Target, an HNH endonuclease from Bacteroidales: MAYFIKNLQEGSRPAPIGYSSWIDYWERKTGRNAPKCHKTGCYEFATDGAHVQLEYGWDEWYIVPLCHKCNMQRGQSFVVEGPLVPVNPNNSIRW

Starting design, an 85-residue minibinder: DLYTKMSLDELKEMLEEVKNGTPGIAMASMVTLLENMGSEEAKKLLEEALKMHEKMKNDPKLRKKFKKFVIEFIEAVIKDKEKNQ

In silico complex, binder last:
């Protein structure tokens, strides 16, 4: 499914203990292989596990695979293909 | 009127993502679905959902009710589309 996201992440945090990268985190949580960039219309390989928020969501953060060029489009909103993997929220909104 | 440009396959995928997702996924999905419906009733419902967005920020009970509403709404849209095939 496609999602309208905002790319506001300024820096990256290390992946959680037990994961080699944020892409590894995304792959293991989704059960999918290392994907192409998820930005609609992009044909590059994904190199970054980007931290994004939903345009019409709340304060939750999600991981989505992006190429480096798309991940560097900070302060922009664009459409990506899911799935989006929630970052483990210490104080995020929960069900 | 429950007409949408979204395909039946797209709607079924959306339903699964919402059922298994966060409240934020439900909100994003509702906006997407309503933007693809085009009726005046859908425009009004979108405006109401956006007004409720801030109220839901610190109200987990309201977010849970909203997710249930979104699931039922998507299911109704799917049933309408199947009926017209």
């Amino acid at each position: 499914m496609a999602y309208f996201i905002k790319n506001l992440q300024e820096g990256s945090r290390p992946a959680p203990i037990g994961y080699s990268s944020w892409i590894d985190y995304w792959e293991r949580k989704t059960g999918r292989n290392a994907p192409k960039c998820h930005k609609t219309g992009c044909y590059e390989f994904a190199t970054d596990g980007a931290h994004v928020q939903l345009e019409y969501g709340w304060d939750e953060w999600y991981i989505v695979p992006l190429c480096h060029k798309c991940n560097m489009q900070r302060g922009q909103s664009f459409v990506v293909e899911g799935p989006l993997v929630p970052v483990n929220p210490n104080n995020s909104i929960r069900w | 009127d429950l007409y949408t440009k979204m395909s039946l396959d797209e709607l079924k995928e959306m339903l699964e993502e919402v059922k298994n997702g966060t409240p934020g996924i439900a909100m994003a999905s509702m906006v997407t679905l309503l933007e693809n419906m085009g009726s005046e009733e859908a425009k009004k419902l979108l405006e109401e959902a956006l007004k409720m967005h801030e109220k839901m920020k610190n109200d987990p009970k309201l977010r849970k009710k909203f997710k249930k509403f979104v699931i039922e709404f998507i299911e109704a849209v799917i049933k309408d589309k199947e009926k017209n095939q």

The site combines target strand residues Y3, L54 and Y62 with loop residues M1, E55 to E60, L84 and P86. The starting binder also reaches target I93 and W95. All structures and binding effects here are model predictions, and experiments might show something different.

Each variant makes substitutions in the template, the best binder so far, which at first is the starting design.

## Variant 1

Q: What do I to K at position 25 and S to G at position 29 do?

A: Predicted affinity is far lower. In helix 2, I25 packs against target Y3 and Y62. Lysine leaves Y3 and hydrogen-bonds to the target's L84 backbone. Burying a charge may be costly, and glycine may loosen the helix.

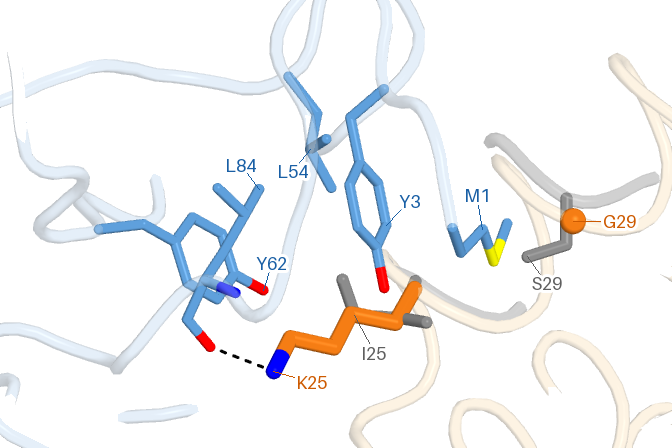
Substitutions to K25 and G29 near target M1, Y3, Y62 and L84, with old side chains gray, new ones orange and target residues blue. Each close-up shows one of several predicted models, with close polar atoms joined by dashes; the text goes by what most predictions agree on, which may be fewer bonds.

## Variant 2

Q: What about E to W at position 13, M to E at 14 and P to V at 23?

A: A much weaker binder is expected. The template's E13 and M14 hold target M1, while P23 meets target W58 and W95. No reliable complex emerges to show which change matters.

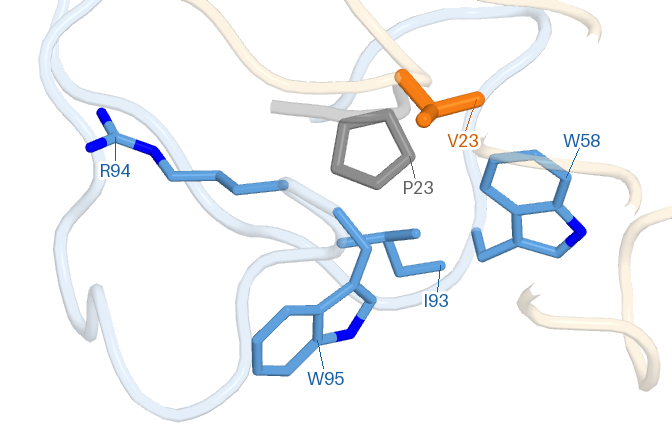
P to V at position 23, near target W58 and W95.

## Variant 3

Q: How do T to M at position 22 and I to W at 25 fare?

A: The variant is inferior by the score. Tryptophan adds contacts with target L54 and L84, but methionine gives up the loop threonine's hydrogen bond to target Y62, perhaps outweighing the extra packing.

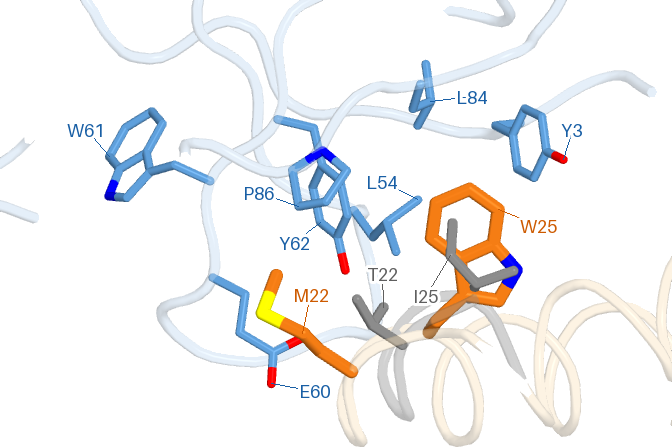
Substitutions to M22 and W25, near target Y3, L54, Y62 and L84.

## Variant 4

Q: What follows from G to L at position 21 and R to L at 63?

A: Predicted affinity is much lower. In the template, the G21 backbone bonds to target W95, and R63 lies against target W58 and I93. The variant's placement is uncertain; the loop may need glycine's flexibility.

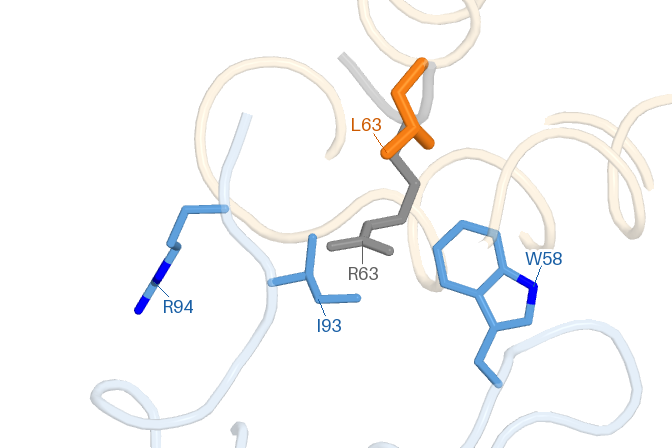
R to L at position 63, near target W58 and I93.

## Variant 5

Q: What about E to D at position 17 and H to R at 53?

A: This is expected to be a stronger binder, and it becomes the template. D17 keeps the hydrogen bond to target Y3 but leaves M1. In helix 3, R53 retains histidine's bonds to the target's Y56 and G57 backbone, and packs against Y56 instead of G57. A long hydrogen-bond donor plausibly suits this acidic loop, though either substitution could be responsible.

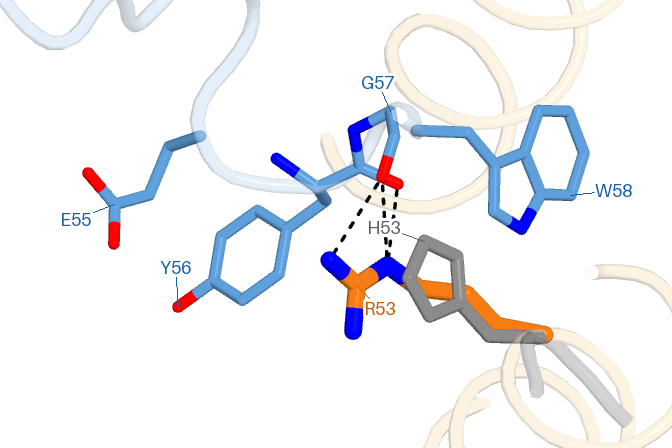
H to R at position 53, beside target E55 to W58.

## Variant 6

Q: How do G to M at position 24, I to V at 25 and M to Y at 27 fare?

A: They are far inferior by the score. The template's G24 backbone bonds to target E60, and M27 touches target W58. Larger residues may crowd helix 2, but no dependable structure shows this.

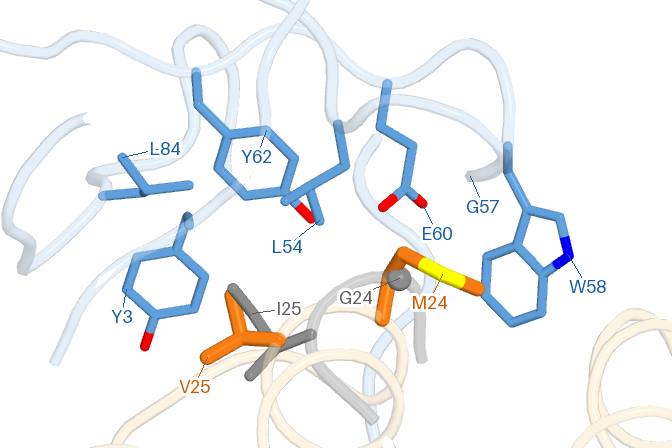
Substitutions to M24 and V25, near target W58, E60 and Y62.

## Variant 7

Q: What do M to F at position 14 and A to I at 26 do?

A: Predicted affinity is far lower. M14 rests against target M1, and A26 against target W95. The added bulk may fit poorly, although the new contacts cannot be established.

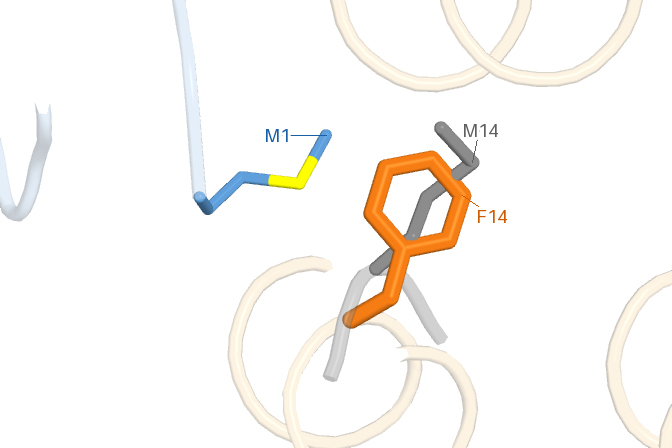
M to F at position 14, beside target M1.

## Variant 8

Q: What happens with I to L at position 25 and R to D at 53?

A: A much weaker binder is expected, with no trustworthy binding geometry. Aspartate cannot donate arginine's hydrogen bonds to the target backbone, and leucine reshapes the contact with target Y3 and Y62.

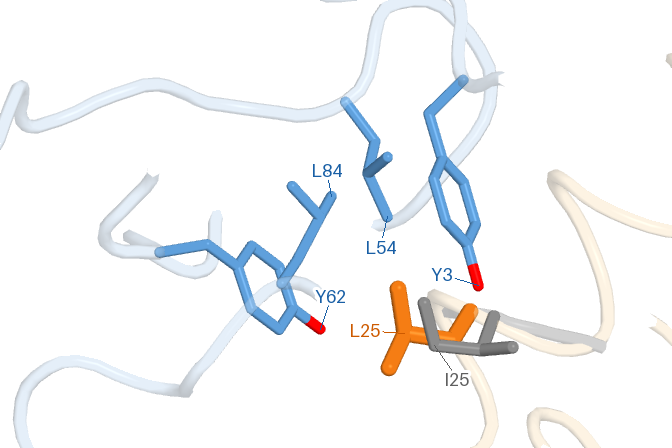
I to L at position 25, near target Y3 and Y62.

## Variant 9

Q: What about R to M at position 63 and K to L at 67?

A: Predicted affinity is about unchanged, so the template stays. These helix 4 positions still touch target I93 and W95, and M63 adds target W58, while G21 and A26 lose target W95. Nonpolar chains may replace the packing of the charged residues' long stems.

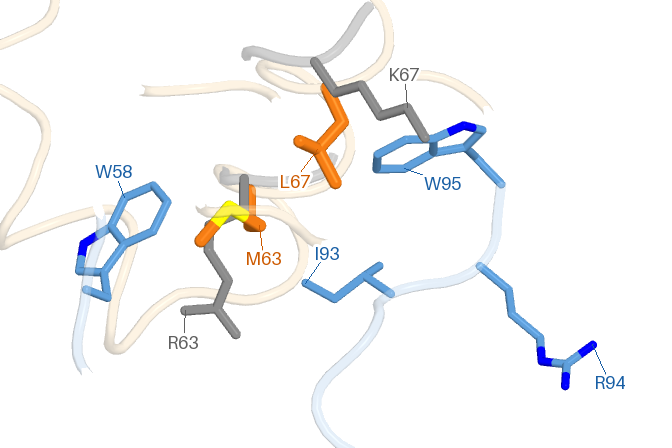
Substitutions to M63 and L67, near target W58, I93 and W95.

## Variant 10

Q: How do D to V at position 17, G to W at 21 and R to W at 53 fare?

A: The variant is far inferior by the score. All three original residues make hydrogen bonds, to target Y3, W95 and the Y56 loop respectively. Disrupting these is a plausible cause, but the new arrangement is unresolved.

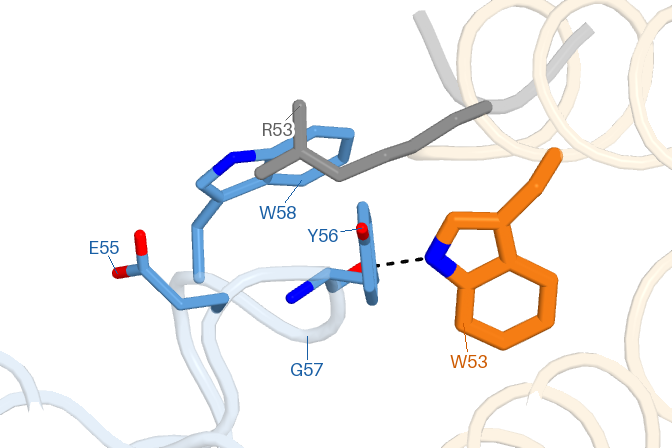
R to W at position 53, beside target E55 to W58.

## Variant 11

Q: What follows from I to Y at position 25 and K to L at 67?

A: Predicted affinity is much lower. Tyrosine adds packing with target L54 and L84 and a bond to the L84 backbone, while L67 keeps target W95. The contacts do not explain the drop, though L67 is tolerated in variant 9, which casts suspicion on tyrosine.

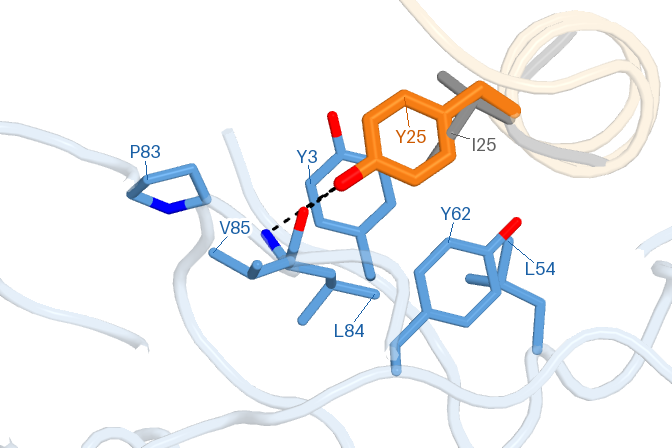
I to Y at position 25, near target Y3, L54, Y62 and L84.

## Variant 12

Q: What do E to F at position 13 and R to E at 53 do?

A: This is expected to be a far weaker binder, and it cannot be placed reliably. Phenylalanine cannot make E13's bond to the target's M1 backbone, and the acidic target loop may repel glutamate.

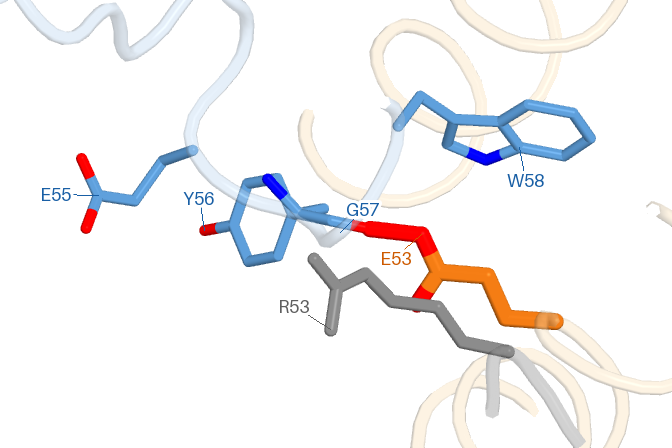
R to E at position 53, beside target E55 to W58.

## Variant 13

Q: What about D to E at position 17, P to A at 23 and R to A at 53?

A: By the score, this is far inferior. E17 regains target M1, but A23 loses target I93 to W95, and A53 keeps only its backbone bond to target W58. The alanines probably remove too much.

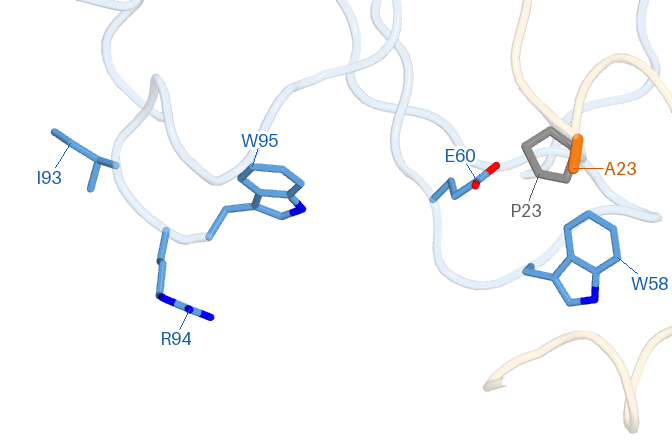
P to A at position 23, near target W58 and I93 to W95.

## Variant 14

Q: How do P to V at position 23, R to I at 63 and K to W at 67 fare?

A: Predicted affinity is far lower. I63 keeps target I93, and W67 spreads across target I93 to W95, but V23 loses that stretch. Proline's rigidity may help position the start of helix 2.

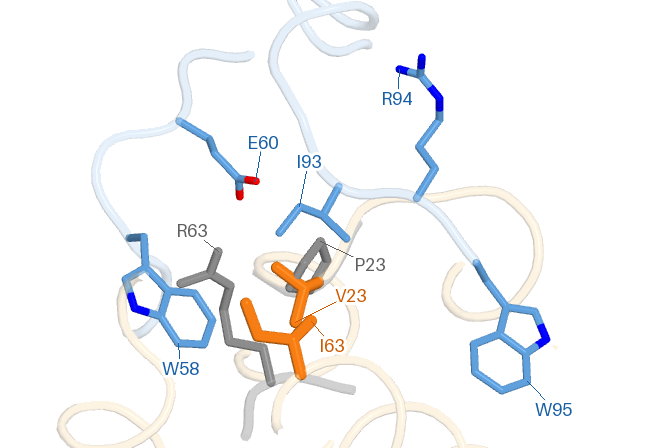
Substitutions to V23 and I63, near target W58, I93 and W95.

## Variant 15

Q: What happens with M to V at position 56 and R to Q at 63?

A: A much weaker binder is expected. Both new residues touch target W58, but position 63 leaves target I93, and G21 and P23 lose target W95. Valine, a poor helix former, may shift helix 3.

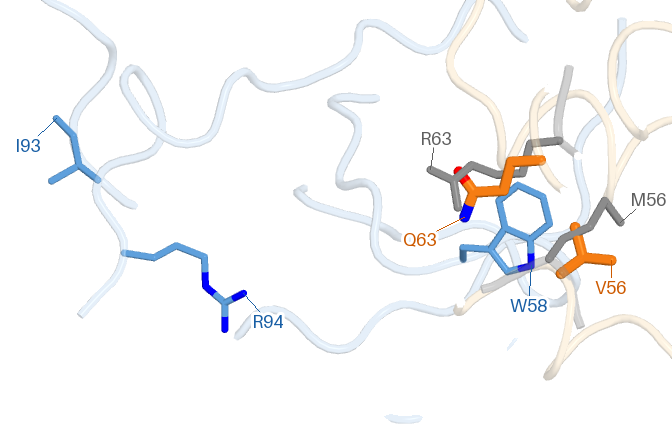
Substitutions to V56 and Q63, near target W58 and I93.

## Variant 16

Q: What about G to N at position 21, G to I at 24 and M to Y at 56?

A: The result is far inferior by the score. These positions meet target W95, E60 and W58 respectively in the template. Each grows, so crowding is possible, but the modelled complex is too uncertain to tell.

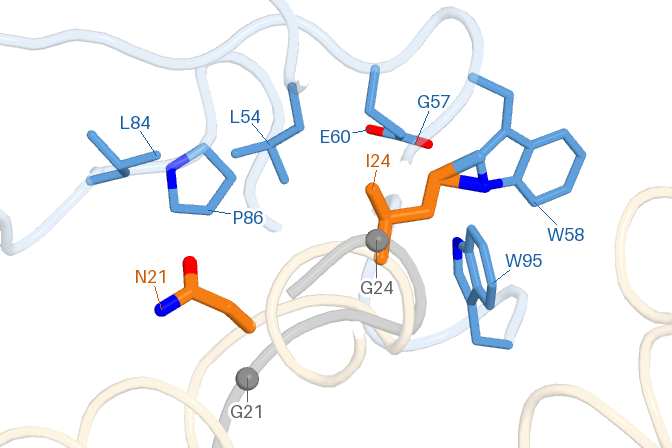
Substitutions to N21 and I24, near target W58, E60 and W95.

## Variant 17

Q: What do E to Q at position 35, A to V at 49 and E to K at 72 do?

A: Predicted affinity is higher, and all three enter the template. None of these positions, in helices 2, 3 and 4, has a steady target contact beforehand, and only Q35 now grazes target Y56. Elsewhere, R63 gains salt bridges to target D59 and E60, while G21 loses target W95 and P23 loses target W58 and I93. A more positive binder may suit the acidic loop, though no substitution is isolated.

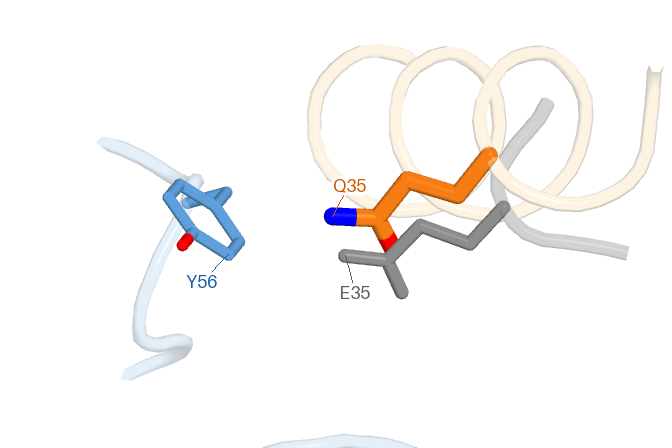
E to Q at position 35, beside target Y56.

## Variant 18

Q: How do E to V at position 10, G to W at 24 and I to W at 25 fare?

A: This is expected to be a much weaker binder, with no credible docking. The template's E10 only brushes target M1, but G24 bonds to target E60 and I25 nestles among target Y3, L54 and Y62. Two tryptophans probably overfill that space.

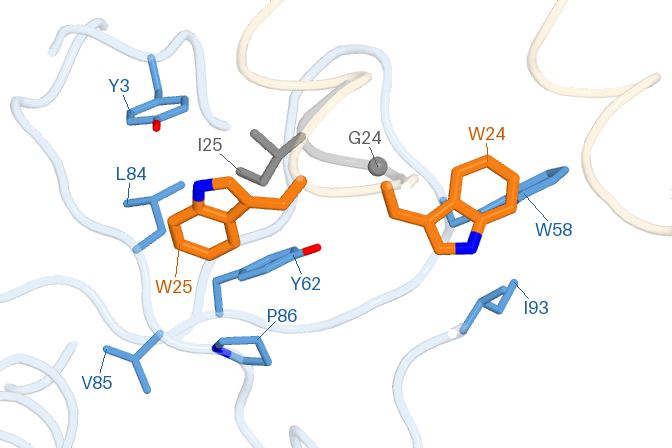
Substitutions to W24 and W25, near target Y3, W58 and Y62.

## Variant 19

Q: What follows from M to V at position 14 and G to W at 24?

A: Predicted affinity is far lower. V14 still touches target M1. W24 trades the backbone bond to target E60 for packing against G57, W58 and E60, while binder M27 moves from target W58 to Y56. The bulk may displace helix 2.

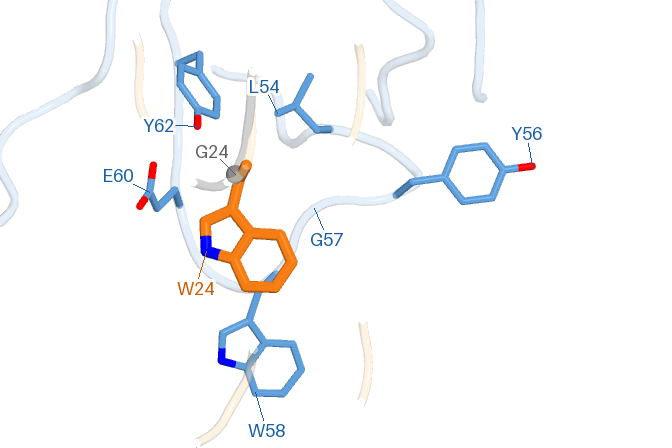
G to W at position 24, near target G57, W58 and E60.

## What the target wants

Variant 17 is the best design, far superior to the start by the score. It carries E to D at position 17, E to Q at 35, A to V at 49, H to R at 53 and E to K at 72.

Final sequence: DLYTKMSLDELKEMLEDVKNGTPGIAMASMVTLLQNMGSEEAKKLLEEVLKMREKMKNDPKLRKKFKKFVIKFIEAVIKDKEKNQ

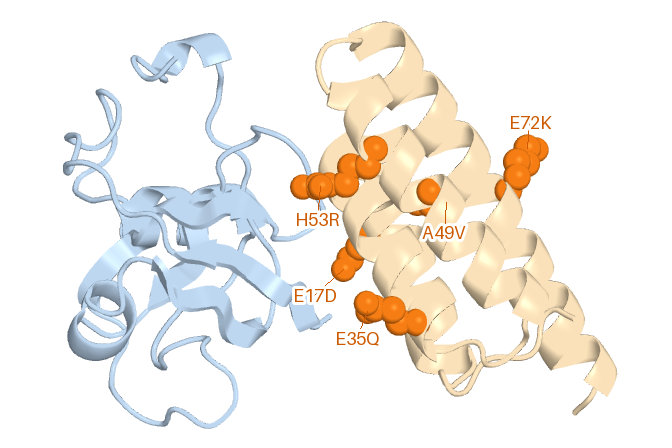
The final complex, with the target pale blue, the binder pale orange and side chains that differ from the start as orange spheres.

The predictions favor hydrogen-bond donors and positive charge facing the target's acidic loop: binder R53 bonds to the backbone of target E55 to G57, and R63 pairs with target D59 and E60. Nonpolar binder residues surround that loop's aromatic rings, with V31 and L50 on target Y56, and M27 and M56 on target W58.

Over the strands, they favor a medium-sized, branched I25 and a small A28, with G24 leaving room beside target E60. Binder D17 and T22 supply hydrogen bonds to target Y3 and Y62, while E13 and M14 hold target M1.

They disfavor bulk at binder positions 21 and 24, replacement of P23 or I25, and acidic, tiny or very bulky residues at 53. Because the substitutions all come in combinations, these preferences remain inferences.